# Designing a nanobody against an IPExxxVDY family protein

The target is an IPExxxVDY family protein from Bacteroidota: MKKKNQKLYYQPEPDFHLIGIASHENDYRLSWALNKKLLVNFIRSENLEIKDLKKNSVSFFSVFSTDDEQEDIRLILISNRCDNGFLIEELKNIDYFLRIPGFFDDRVLKELQKKIKELNSVIAVMLIEPQKLASWQKLVF

Our starting nanobody, numbered sequentially along its chain, is: QVQLVESGGGLVQPGRSLRLSCAASGYPLNRNMWAWYRQAPGKQRELVASIFGRIIIVYADSVKGRFTISRDNGKNTVYLQMNSLKPEDTAVYYCNVPHKGYWGQGTQVTVSS

The predicted pose of the binder on its target:
């Protein structure tokens, strides 16, 4: 008799890279600054909605995505803050996440980090390993 | 189905230039991150250059200032311009789409007196 495969406990690995941005700028101003710096086109998308069923409440986090039909790689800028909380609670010092799909050489991430750091409105930029976050799956939408 | 075909390798003297091409079929280059890797005999593949989006370009320290990655979306082709070639640049050069894991067959570059 074959034992049941444990695939029910399998957790998929994140398929994206993550950059954390500390900034006092609001989401529209930051997205505009990133558009100029990185030569991309972030536009506002539907908010990320997080339901807390125990508290019967809903939190909304702003989302911007690059809308370039000619690019296969789509960048996502996600607020870590809402009116009354955080999306990723273990990273309260991060105001925004930049989600970047795919796997590539970390030197590309370091160059992105360097360019984002050059913005006057950015306090800090951190390369984050999403697999080390307890709730990284909240960033998959 | 995706195919990546490198060309432009060869035997050249030190100090000369070569231009490598990677022609892609079944995969639009304007939608992707691209990389060139190289592998010398008995060594691991190493990143030479990559291009992400329009302005994120990375080079290995050993080639910075001598090599230039570029792309022509109209021809669905990525290029590696290699100037001031040195014997240590001798390797098989591979075109790669990192986020998809696609690789070309490689093109040999030999720099020798």
């Amino acid at each position: 008799m074959k034992k049941k495969n444990q695939k029910l406990y399998y957790q998929p690995e994140p398929d994206f890279h993550l950059i954390g941005i500390a900034s006092h700028e609001n989401d529209y101003r930051l997205s505009w600054a990133l558009n100029k710096k990185l030569l991309v086109n972030f536009i506002r998308s539907e908010n990320l909605e997080i339901k807390d069923l125990k508290k019967n409440s809903v939190s909304f986090f702003s989302v911007f995505s690059t809308d370039d039909e000619q690019e296969d790689i789509r960048l996502i800028l996600i607020s870590n803050r809402c009116d009354n909380g955080f999306l990723i609670e273990e990273l309260k010092n991060i105001d925004y996440f930049l989600r970047i799909p795919g796997f590539f050489d970390d030197r590309v991430l370091k160059e992105l980090q360097k360019k984002i750091k050059e913005l006057n409105s950015v306090i800090a930029v951190m390369l984050i390993e999403p697999q080390k976050l307890a709730s990284w799956q909240k960033l998959v939408f | 189905q995706v195919q990546l075909v490198e060309s432009g390798g060869g035997l050249v003297q030190p100090g000369r230039s070569l231009r490598l091409s990677c022609a892609a079929s079944g995969y639009p280059l304007n939608r992707n991150m691209w990389a060139w890797y190289r592998q010398a005999p008995g060594k691991q593949r190493e990143l030479v250059a990559s291009i992400f989006g329009r302005i994120i370009i990375v080079y290995a320290d050993s080639v910075k200032g001598r090599f230039t990655i570029s792309r022509d979306n109209g021809k669905n082709t990525v290029y590696l311009q290699m100037n001031s070639l040195k014997p240590e640049d001798t390797a098989v050069y591979y075109c790669n789409v990192p986020h998809k894991g696609y690789w070309g067959q490689g093109t040999q570059v030999t720099v020798s007196s």

Nobody has measured binding here; every structure and every outcome is a computed prediction.

1. We begin with N30F+N32S+F52Y+R54M in the nanobody. N30 rests on target Q70, N32 grazes target E71 to I73, and R54 hydrogen-bonds to the target's L39 backbone. F52 sits among target I73, L75, I100, V108 and L112. The predicted call is binding greatly weakened relative to the starting sequence. No reliable pose emerges. Burying a hydroxyl at position 52 might be costly, but we cannot separate the four substitutions.

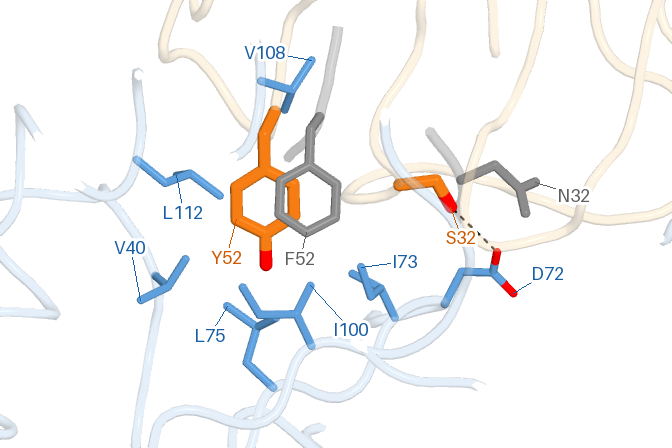
F52Y and N32S are shown near target D72, I73 and L75, with old side chains gray, new ones orange and target residues blue. In every panel, a dashed line is a polar contact in that particular model; some don't hold up in repeat predictions, and the text doesn't count them.

2. Next is N30D, at the CDR1 residue lying against target Q70. Engineered into the parent sequence, meaning our best design so far, it is predicted to preserve binding. The aspartate only brushes Q70, suggesting that this packing matters little here. We keep the parent sequence.

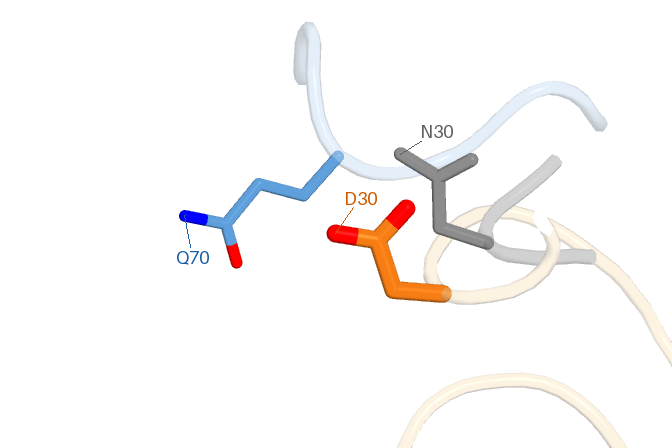
N30D is shown beside target Q70.

3. Now take R31G+N32D+F52L+R54L. R31 lies along target Q70, E71 and D72, with N32 nearby, while F52 meets the hydrophobic patch around target I73 and R54 meets target L39. When these are introduced, predicted binding is greatly weakened, and the nanobody cannot be placed with confidence. Removing two arginines and adding an aspartate may suit the acidic target loop poorly.

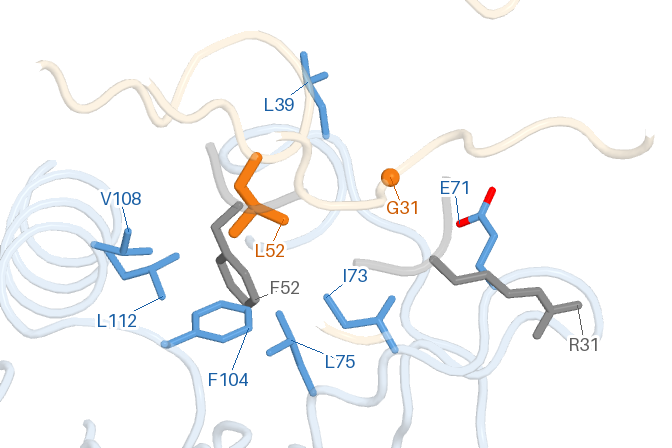
F52L and R31G are shown with target E71, I73, L75 and F104.

4. N32Y+F52V+R54V again alters the light contact near target D72, the ring in the hydrophobic patch and the bond to target L39. Carrying these substitutions, the modelled complex appears less stable than with the parent sequence. Valine may be too short for the patch, though we have no dependable pose to check.

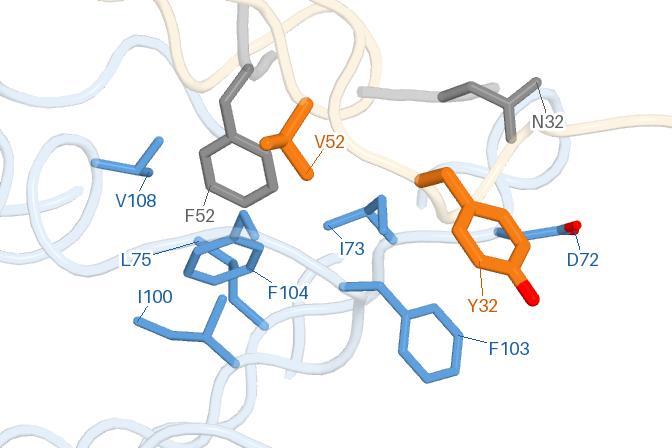
F52V and N32Y are shown with target D72, I73, I100 and V108.

5. F52W+I55M+V58F stays within CDR2, where F52 occupies the patch, I55 touches target L38, L39 and K115, and V58 touches target R107 and V108. The computed verdict is destabilizing for binding. The pose is uncertain, so crowding by the larger rings is only a guess.

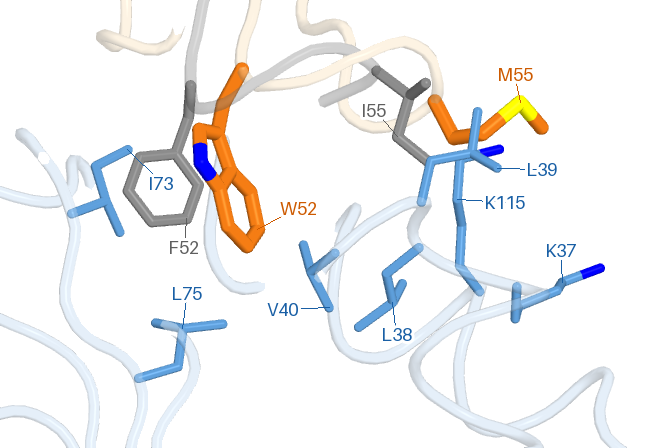
F52W and I55M are shown with target L38, L39, I73 and K115.

6. Consider Y27P+N30Q+I55R+H99W. Y27 skims target D72, N30 meets target Q70, I55 lies on target L38, L39 and K115, and H99 in CDR3 touches target I73. The prediction is weakened binding relative to the parent sequence. Again there is no trustworthy pose, so contacts cannot explain the result.

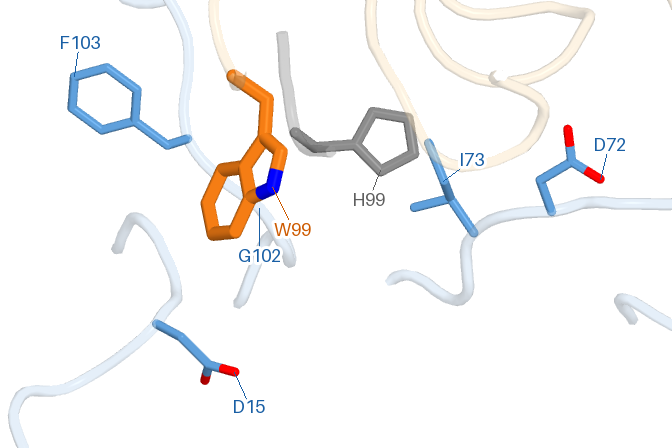
H99W is shown with target D72, I73, G102 and F103.

7. P98H changes a CDR3 proline that only grazes target F103 and F104. Engineered into the parent sequence, it tightens predicted binding, and we carry it forward. H98 hydrogen-bonds to the F103 backbone and leans on F104, plausibly helping because proline has no hydrogen-bond donor. Elsewhere, binder R31 and R54 gain salt bridges to target D72 and E71 respectively, while F52 loses target L75 and H99 loses target I73.

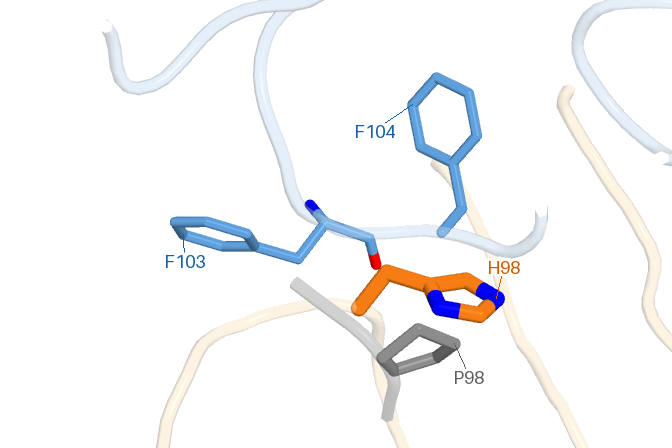
P98H is shown beside target F103 and F104.

8. In R31Y+G53L+I57T, R31 starts with its salt bridge to target D72, G53 scarcely reaches target I73, and I57 has no lasting contact. When these enter the parent sequence, predicted binding improves, and all three are kept. Y31 lies against target D72, L53 reaches target V40, and T57 brushes target E111. Binder N30 gains backbone-to-backbone hydrogen bonds with target Q70 and D72. Added hydrophobic contact and backbone pairing may outweigh the loss of both recent salt bridges, though no single substitution can take the credit.

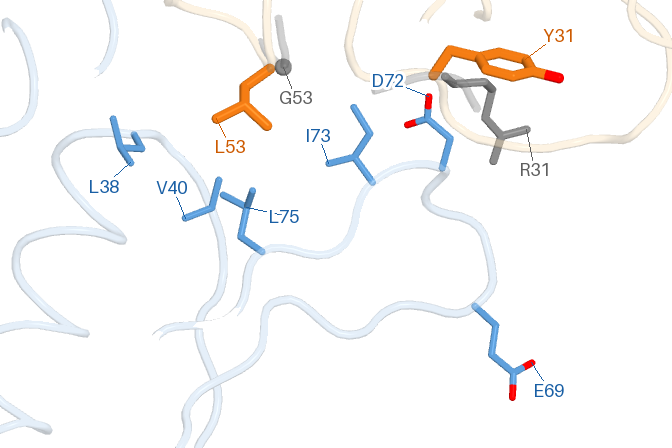
R31Y and G53L are shown with target L38, V40, D72 and L75.

9. Next comes L29I+N30S+Y31N+H98N. The three CDR1 residues line the target's Q70 to D72 loop, while H98 now makes only glancing contacts, including target F103 and F104. With these substitutions, the modelled complex appears less stable. I29 loses steady contact, S30 and N31 merely skim the loop, and binder N32 loses hydrogen bonds to it. A looser hold on that loop is the likely cause.

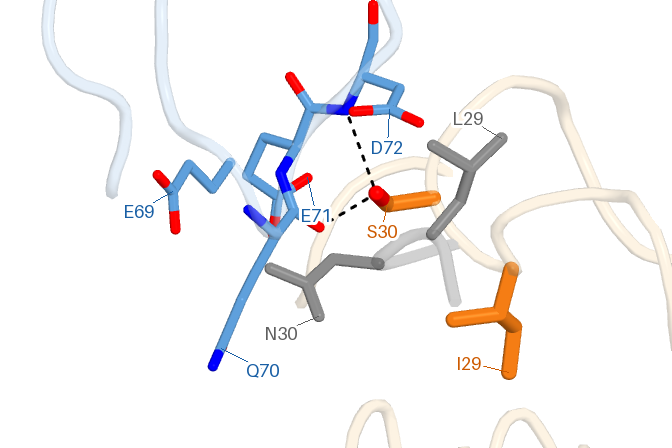
N30S and L29I are shown with target Q70, E71 and D72.

10. I56V trims a side chain resting on target helix residues E111, L112 and K115. The computed verdict is neutral for binding, and the parent sequence stays. V56 keeps E111 and L112, so reaching K115 seems dispensable.

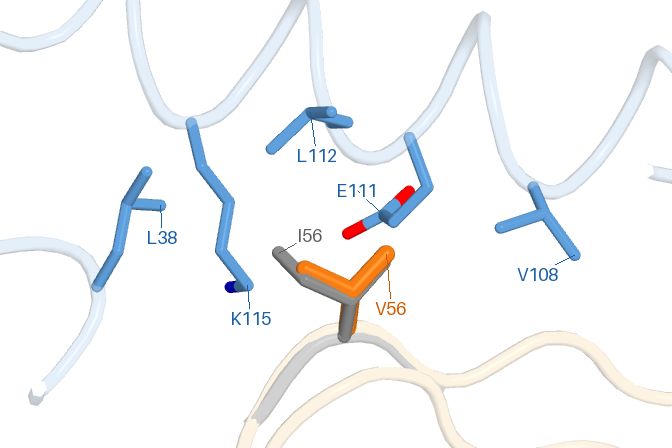
I56V is shown with target E111, L112 and K115.

11. Before N30W+N32Y+S50T+F52L, both asparagines hydrogen-bond to the acidic target loop, S50 grazes target V108, and F52 touches target I73, F104 and V108. The predicted call is weaker binding than the parent sequence. W30 and Y32 lie against the loop without those bonds, T50 meets V108, and L52 loses I73. The new packing apparently fails to compensate, even with a salt bridge from binder K100 to target D72.

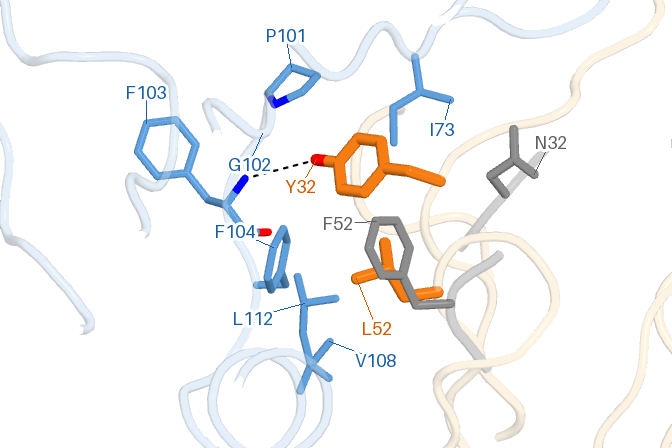
N32Y and F52L are shown with target I73, F104 and V108.

12. P28V+N30G+F52M replaces a proline skimming target Q70, the asparagine paired with the acidic loop, and the ring in the patch. Built into the parent sequence, these loosen predicted binding. M52 keeps the ring's partners, but G30 hardly reaches the loop and binder N32 loses hydrogen bonds there, which points tentatively to CDR1.

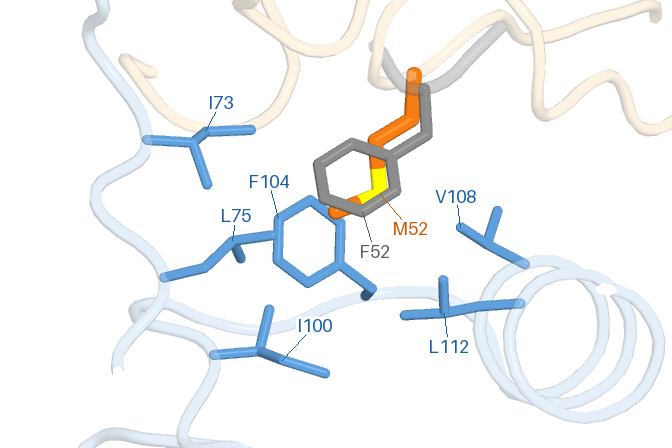
F52M is shown with target I73, F104 and V108.

13. M33L changes a CDR1 residue in light contact with target I73 and V108. When it is introduced, predicted binding is essentially unchanged, and we keep methionine. L33 settles against target F104, suggesting that either hydrophobic side chain will serve.

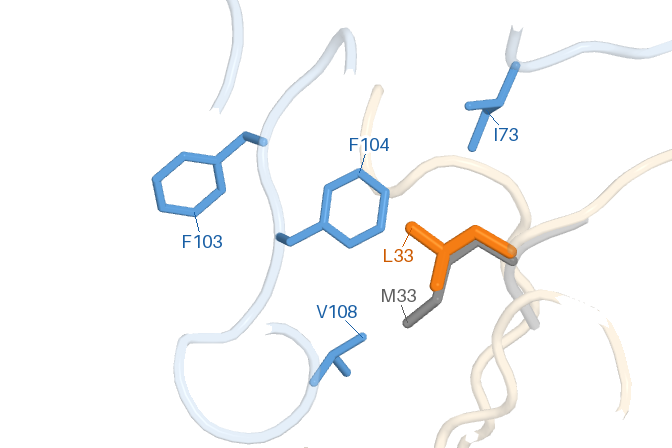
M33L is shown with target I73, F104 and V108.

14. N32R replaces an asparagine hydrogen-bonded to target E71 and D72. Carrying it, the modelled complex appears about as stable as before, so the parent sequence stands. R32 forms a salt bridge with D72 and lies on target I73, but binder N30 loses its backbone pairing with target Q70 and D72. Gain and loss may cancel.

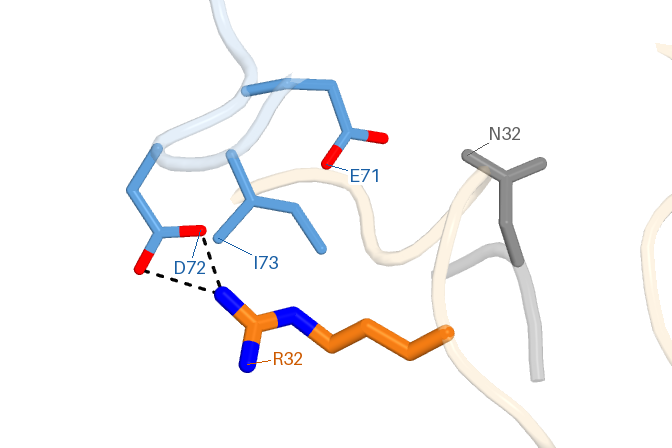
N32R is shown with target E71, D72 and I73.

15. N32R+F52Y+H98N+H99G changes that same asparagine, the ring on target I73, F104 and V108, and two histidines grazing target F103. The predicted verdict is neutral, and none is kept. R32 repeats its trade, Y52 retains F104 and V108, N98 bonds to the F103 backbone, and G99 has no steady contact. Tyrosine at 52 therefore seems tolerable here, which cautions us against blaming it for round 1.

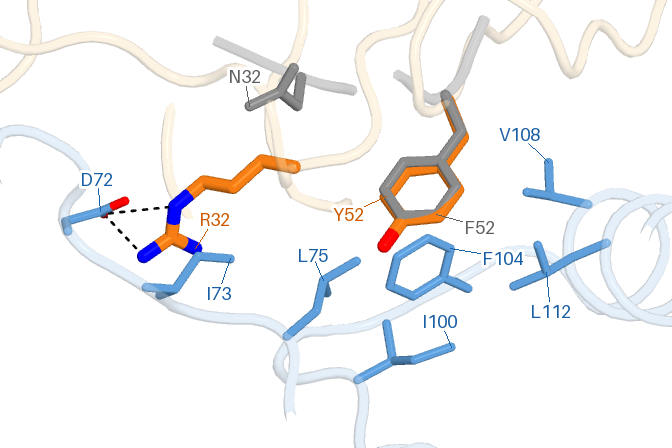
F52Y and N32R are shown with target D72, I73, F104 and V108.

16. Now take N32R+I55V+I56V+H98D. N32 bonds to the acidic loop, I55 touches target L38 and L39, I56 rests on the target helix at E111, L112 and K115, and H98 brushes target F103 and F104. The predicted call is improved binding, and we keep all four. R32 bridges to target D72, again at the expense of N30's backbone pairing, and the valines retain all those partners but K115. D98 lies against target G102 and hydrogen-bonds to the F103 backbone. Since N32R and I56V are each neutral alone, the gain probably involves H98D, I55V or the combination.

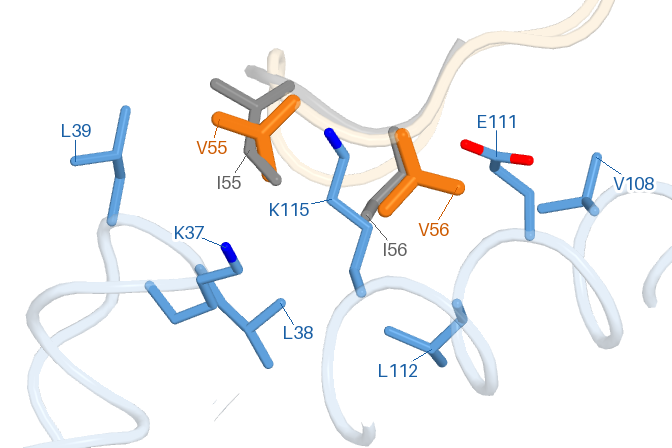
I56V and I55V are shown with target L38, L39, E111 and L112.

Round 16 gives our best design, R31Y+N32R+G53L+I55V+I56V+I57T+P98D relative to the start. It has a confidently modelled interface and is predicted to bind far better than the starting nanobody: QVQLVESGGGLVQPGRSLRLSCAASGYPLNYRMWAWYRQAPGKQRELVASIFLRVVTVYADSVKGRFTISRDNGKNTVYLQMNSLKPEDTAVYYCNVDHKGYWGQGTQVTVSS

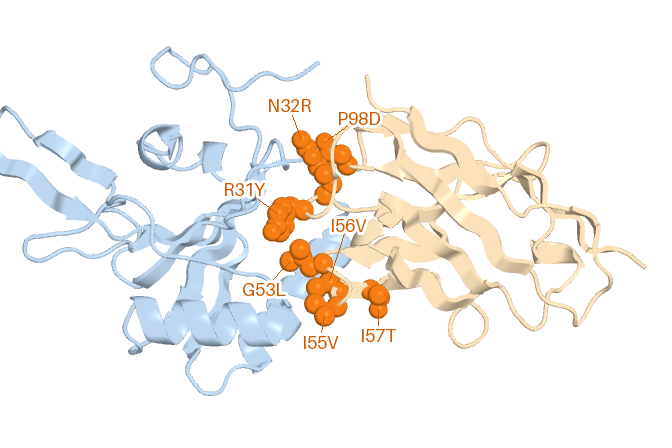
The whole final complex is shown with the target pale blue, the binder pale orange and side chains that differ from the start as orange spheres.

So what does this target want? The predictions favor a hydrophobic CDR2, with F52 against target L75, I100, F104 and L112, and L53 against target L38, V40 and L75. Valines suffice at binder positions 55, 56 and 58, covering target L38, L39 and the helix from R107 to L112, with methionine or leucine tolerated nearby at binder position 33.

Along the acidic target loop, they favor a CDR1 that combines hydrogen bonds with packing: N30 bonds to target E71, R32 pairs with target D72, and the Y31 ring lies among target T66, D68, E71, I73 and L75. In CDR3, they favor a polar residue at 98 that can bond to the target's F103 backbone, as H99 also does in the final model.

They disfavor combinations that strip CDR1 of its hydrogen bonds to the loop, or that put an aliphatic side chain or tryptophan at binder position 52, although that position is never changed alone.